# Designing a minibinder against a DUF3368 domain-containing protein

The target is a DUF3368 domain-containing protein from unclassified Candidatus Bathyarchaeota.

Target sequence: MSASSDAGPLIWLARCGNLRLLEKLYSGIVIPEAVYEEAVTRGIEEGYEDALIIRGAVEAGWIRVLKPSGRFMDEVKAGERRRGVELGEGEREAMALALMEGARAFLTDDEDAHRAGVSLGLEPWGVLHVILVSVRGRLMDKRQVRVALGKMLEGGFWLSPGIIHGFHEALDKL

Starting binder sequence: MTREEKYAFLVAVAEGIAEVRRARREARAPHVEEKDRADERSLRWWIRMMPGITDEDEEEIVGLL

Every structure and binding outcome described here is predicted by computation, not measured.

## 1. Candidate F9L

Can leucine stand in for Phe9 in the binder's first helix?

Prediction: F9L is strongly disfavored by the calculation. Phe9 rests against a hydrophobic patch formed by the target's Leu132, Phe167, Ala170 and Leu174. With leucine, no reliable binding arrangement emerges, which suggests that the broad aromatic ring is an anchor. The starting sequence remains the working design.

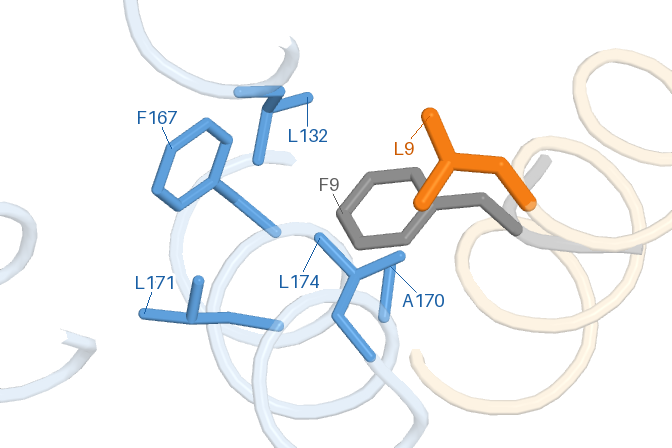
F9L beside target Leu132, Phe167, Ala170 and Leu174, with the old side chain gray, the new one orange and target residues blue. Only one of the repeated predictions is pictured each time, with dashes for its possible hydrogen bonds; some don't hold up in repeat predictions, and the text doesn't count them.

## 2. Candidate G16Q

What happens when Gly16, in the same helix, becomes glutamine?

Prediction: The calculation disfavors G16Q. Glycine only grazes the target's His165 and Gly166, whereas glutamine lies against Gly166 and Glu169. However, binder Glu15 loses its salt bridge to target Lys173, and binder Val20 leaves target Gly162. The added bulk may disturb a close fit between helices, so Gly16 stays.

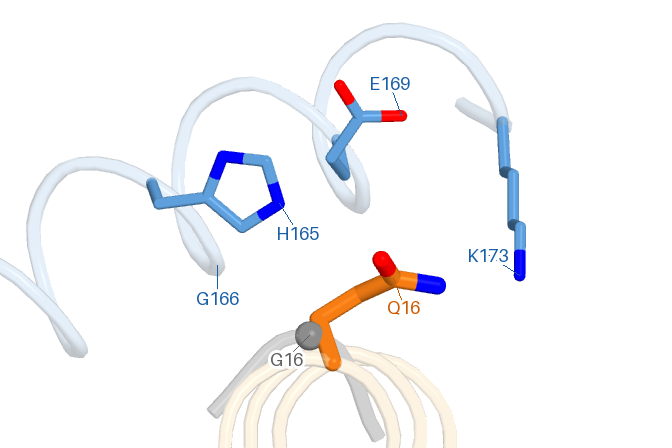
G16Q with target His165, Gly166, Glu169 and Lys173.

## 3. Candidate A27R

How does the binder fare with arginine replacing Ala27, farther along the first helix?

Prediction: A27R is favored by the calculation. Neither residue makes a lasting contact with the target, so the interface offers no explanation. Arginine suits exposed helical positions and might help the binder's own fold. This candidate becomes the working design.

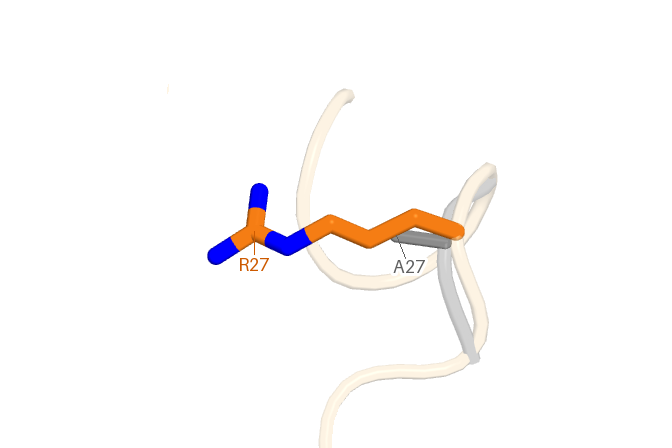
A27R, with no target residue near enough to draw.

## 4. Candidate L43F

Does an aromatic ring at Leu43, in the binder's second helix, make a difference?

Prediction: The calculation is essentially indifferent to L43F. Both side chains contact the target's Ile163. Binder Ser42 trades target Ile163 for Trp158, and binder Ile17 loses target Gly162. Either hydrophobic residue seems adequate here, and the working design keeps Leu43.

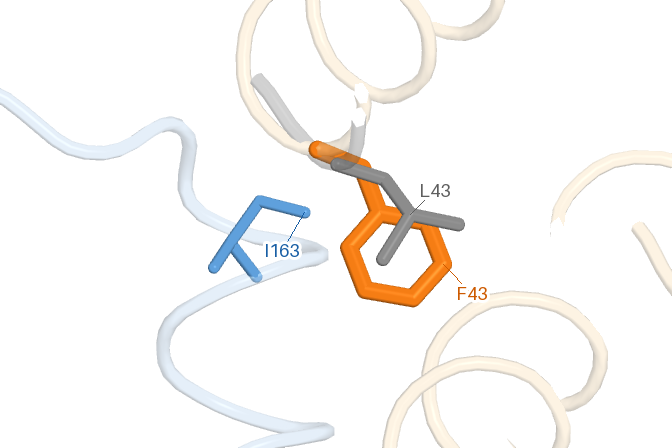
L43F next to target Ile163.

## 5. Candidate P51S

What does serine do in place of Pro51, in the loop after the binder's second helix?

Prediction: This change is disfavored by the calculation. Proline sits against the target's Glu123 and His129. Serine hydrogen-bonds to Glu123 but no longer reaches His129, while binder Met49 gains a backbone hydrogen bond to target Gly126. The new bonds apparently do not make up for so small and flexible a residue, and Pro51 stays.

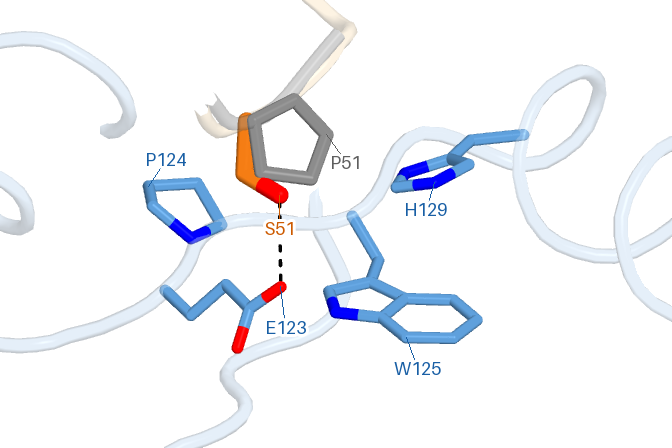
P51S with target Glu123, Pro124, Trp125 and His129.

## 6. Candidate E60A

What follows from replacing Glu60, in the binder's third helix, with alanine?

Prediction: The calculation favors E60A. Neither residue holds a contact with the target, and the only shift is that binder Met49 loses touch with target Asp110, which does not explain the gain. Alanine may stabilize the helix or ease repulsion within this acidic stretch of the binder. The working design is now A27R+E60A.

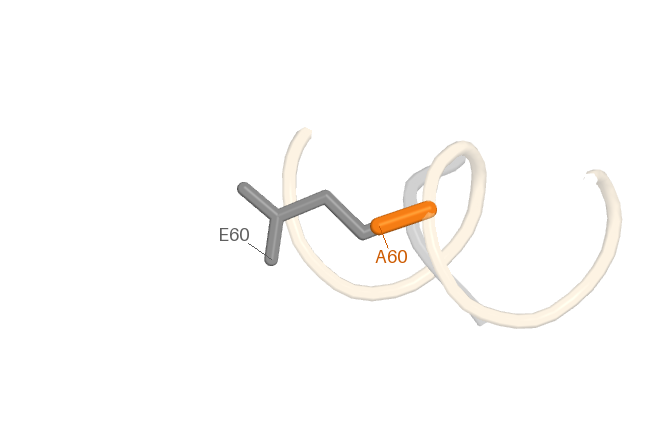
E60A, with no target residue within drawing distance.

## 7. Candidate F9I

Can isoleucine take the place of the binder's Phe9?

Prediction: F9I is heavily disfavored by the calculation. Isoleucine keeps the target's Leu174 but gives up Leu132, Phe167 and Ala170. Binder Met1 and Met50 also lose target Leu132, although binder Trp46 picks it up. Like leucine, this branched side chain probably cannot span the patch that the ring covers. Phe9 is retained.

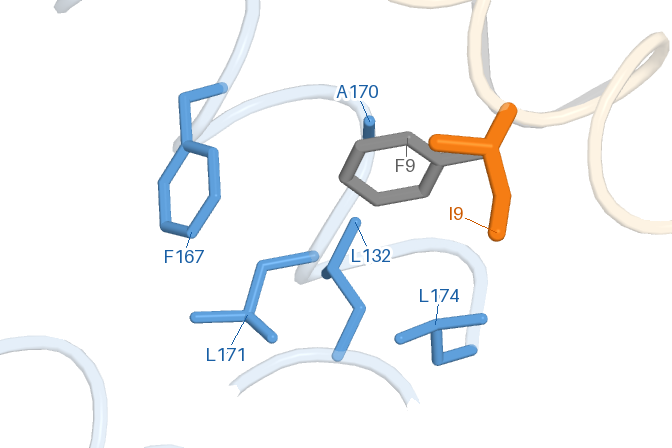
F9I among target Leu132, Phe167, Ala170, Leu171 and Leu174.

## 8. Candidate W46L

How does the interface respond when Trp46, in the binder's second helix, becomes leucine?

Prediction: W46L is favored by the calculation. Tryptophan contacts the target's Leu128, Ile163 and Phe167, while leucine keeps only Leu128. Meanwhile, binder Trp45 gains target Leu159, and the backbones of binder Met49 and target Gly126 form a hydrogen bond.

A compact side chain that is still hydrophobic may let its neighbors settle more closely, so a residue's own contacts tell only part of the story. The working design becomes A27R+W46L+E60A.

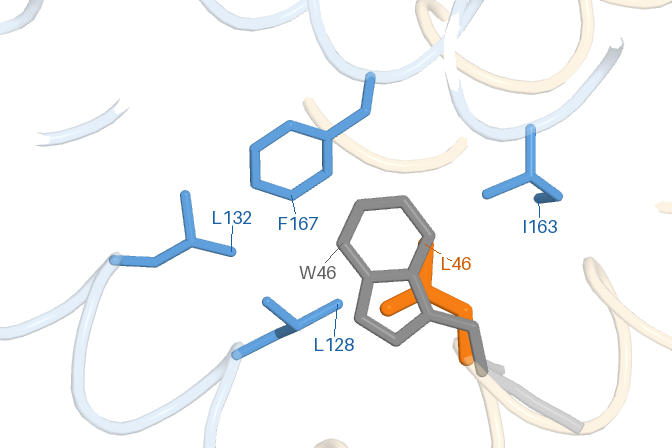
W46L with target Leu128, Leu132, Ile163 and Phe167.

## 9. Candidate V13L

What is the effect of lengthening Val13, in the binder's first helix, to leucine?

Prediction: The calculation disfavors V13L. Valine lies against the target's Gly166, and leucine reaches Phe167 as well. Yet the salt bridge from binder Glu15 to target Lys173 disappears, as does a hydrogen bond from binder Ser42 to the backbone of target Ser160. The longer side chain may push the partners out of alignment, so Val13 stays.

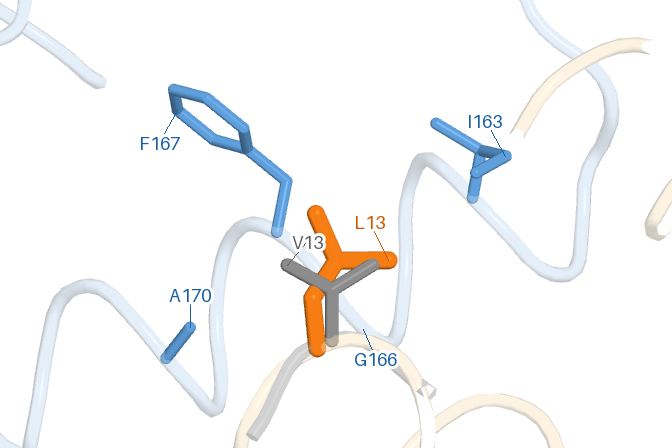
V13L facing target Ile163, Gly166, Phe167 and Ala170.

## 10. Candidate F9M

How does flexible methionine compare with the binder's Phe9?

Prediction: F9M is sharply disfavored by the calculation. Methionine holds the target's Leu132 and Ala170 but misses Phe167 and Leu174. Binder Arg48 also comes near the like-charged target Arg115. Together with leucine and isoleucine, this suggests that hydrophobicity alone cannot replace the ring's size and flat shape. The working design is unchanged.

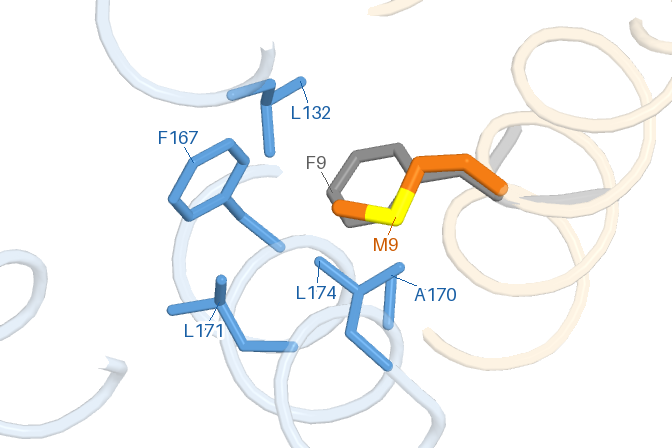
F9M among target Leu132, Phe167, Ala170, Leu171 and Leu174.

## 11. Candidate K6R

Does it matter whether the binder's first helix carries Lys6 or arginine?

Prediction: K6R is neither favored nor disfavored by the calculation. Lysine only brushes the target's His129, while arginine keeps the positive charge and makes fuller contact. That contact seems to add little, and Lys6 stays.

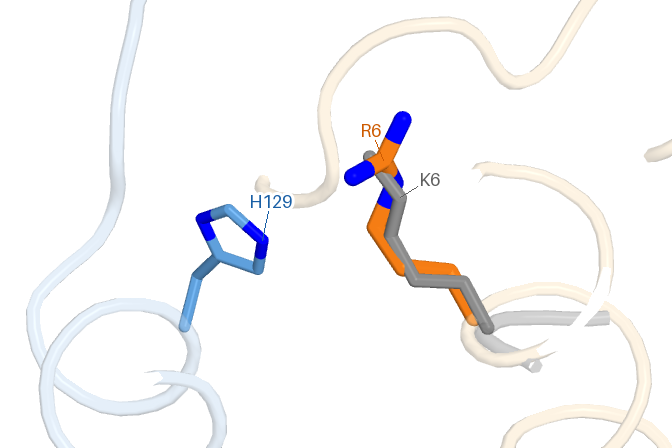
K6R beside target His129.

## 12. Candidate P51E

What happens with glutamate at the binder's loop residue Pro51?

Prediction: The calculation rates P51E about level with the working design. Glutamate lies against the target's Glu123, bringing like charges together, and loses His129, which binder Lys6 now contacts. Lys6 may be compensating, but the contacts do not clearly explain why glutamate is tolerated when serine is not. Pro51 is kept.

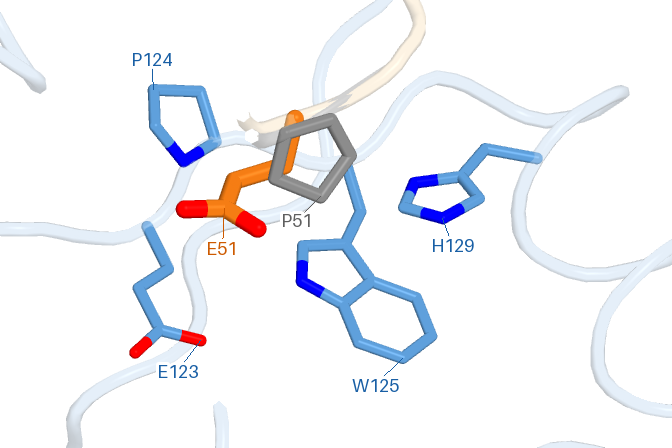
P51E with target Glu123, Pro124, Trp125 and His129.

## 13. Candidate S42T

What does an extra methyl group do when Ser42, in the binder's second helix, becomes threonine?

Prediction: S42T makes no appreciable difference to the calculation. Serine hydrogen-bonds to the backbone of target Ser160 and touches Ile163. Threonine keeps Ile163 and adds Leu159 but loses the hydrogen bond. The polar loss and nonpolar gain may cancel, and Ser42 stays.

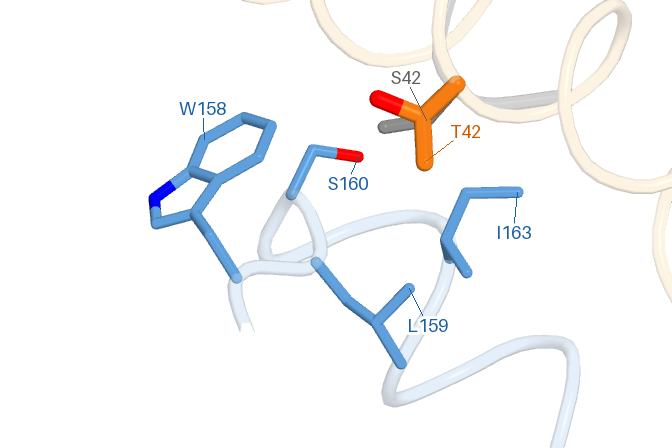
S42T near target Trp158, Leu159, Ser160 and Ile163.

## 14. Candidate L46H

How does histidine fare in place of the binder's Leu46?

Prediction: The calculation strongly disfavors L46H. Histidine keeps the target's Leu128 and adds Leu159. However, binder Trp45 loses target Phe157 and Leu159, along with its hydrogen bond to the backbone of target Asp109. A polar ring probably suits this hydrophobic site poorly and unseats its neighbor. Leu46 remains.

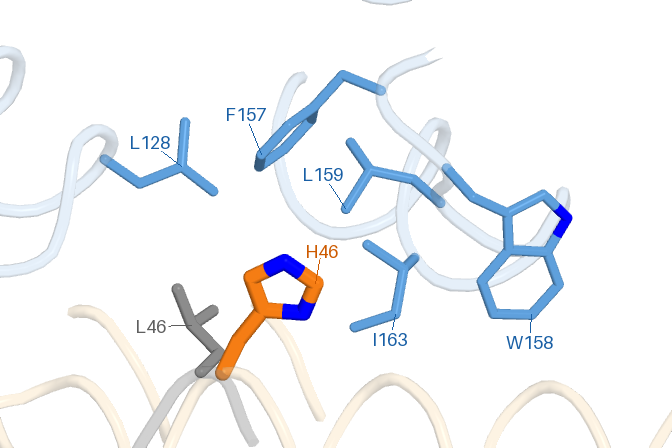
L46H with target Leu128, Phe157, Trp158, Leu159 and Ile163.

## 15. Candidate K6Q

What follows when the binder's Lys6 becomes uncharged glutamine?

Prediction: K6Q comes out about even in the calculation. Like arginine, glutamine makes fuller contact with the target's His129, while binder Glu19 loses its hydrogen bond to target His165. Positive charge appears dispensable at position 6, and the working design keeps lysine.

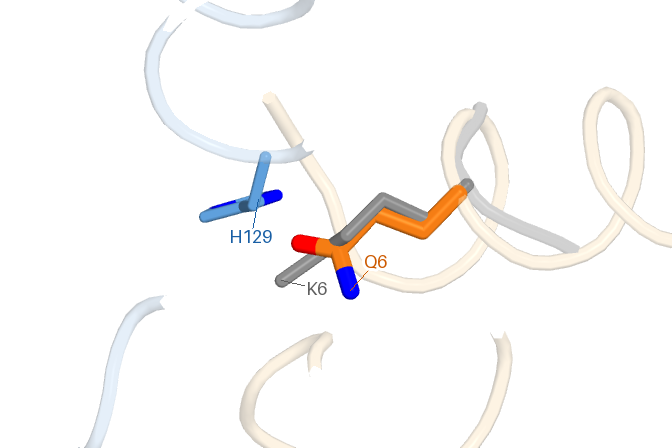
K6Q beside target His129.

## 16. Candidate V13R

What is the result of placing arginine at the binder's Val13?

Prediction: V13R is strongly disfavored by the calculation. Valine fits against the target's Gly166, but arginine yields no dependable model of the complex. A long, charged side chain probably cannot fit where even leucine is a liability. Val13 is retained.

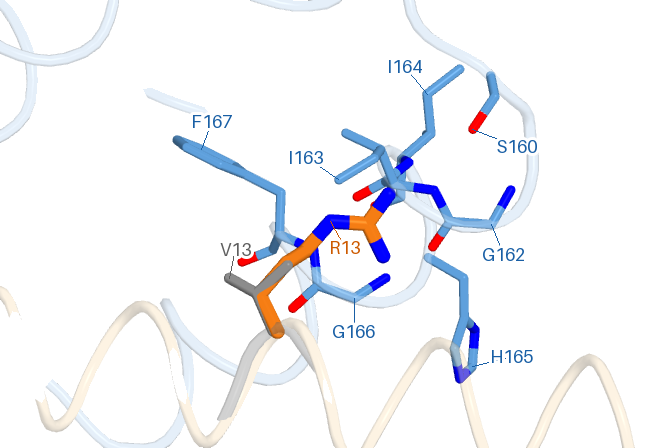
V13R laid onto the working design's pose, with target Ser160 and Gly162 through Phe167.

## The final design

The best design overall is A27R+W46L+E60A. It is strongly favored by the calculation over the starting binder, and its interface is predicted with confidence. Of these changes, only W46L contacts the target.

Final binder sequence: MTREEKYAFLVAVAEGIAEVRRARRERRAPHVEEKDRADERSLRWLIRMMPGITDEDEEAIVGLL

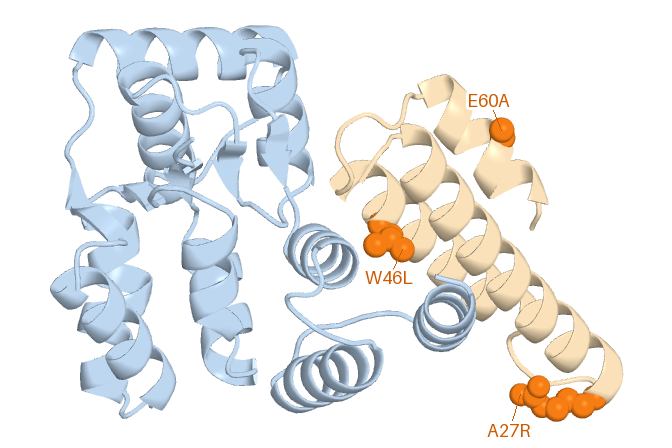
The final complex, with the target pale blue, the binder pale orange and the side chains that differ from the start as orange spheres.

## What this target wants from a binder

On the binder's first helix, the predictions favor phenylalanine at position 9, covering the target's Leu132, Phe167, Ala170 and Leu174. Facing target Gly166, they favor compact residues: valine at 13 and glycine at 16. Modelled salt bridges from binder Glu5 to target Arg136 and from binder Glu15 to target Lys173 flank this region, though neither glutamate is varied here.

On the second helix, they favor a moderately sized hydrophobic residue at 46, with leucine against target Leu128. Beside it, binder Trp45 spreads across target Asp109, Glu111, Leu128, Phe157 and Leu159. Binder Asp39, Arg48 and Met49 add hydrogen bonds and, like Trp45, are not themselves varied.

Other binder positions allow some choice: lysine, arginine or glutamine at 6, serine or threonine at 42, leucine or phenylalanine at 43, and proline or glutamate at 51. Away from the interface, the predictions favor Arg27 and Ala60.

They argue against leucine, isoleucine or methionine at 9, added bulk at 13 or 16, histidine at 46 and serine at 51. Above all, they favor side chains that leave their neighbors well seated, since a new contact often comes at the cost of others.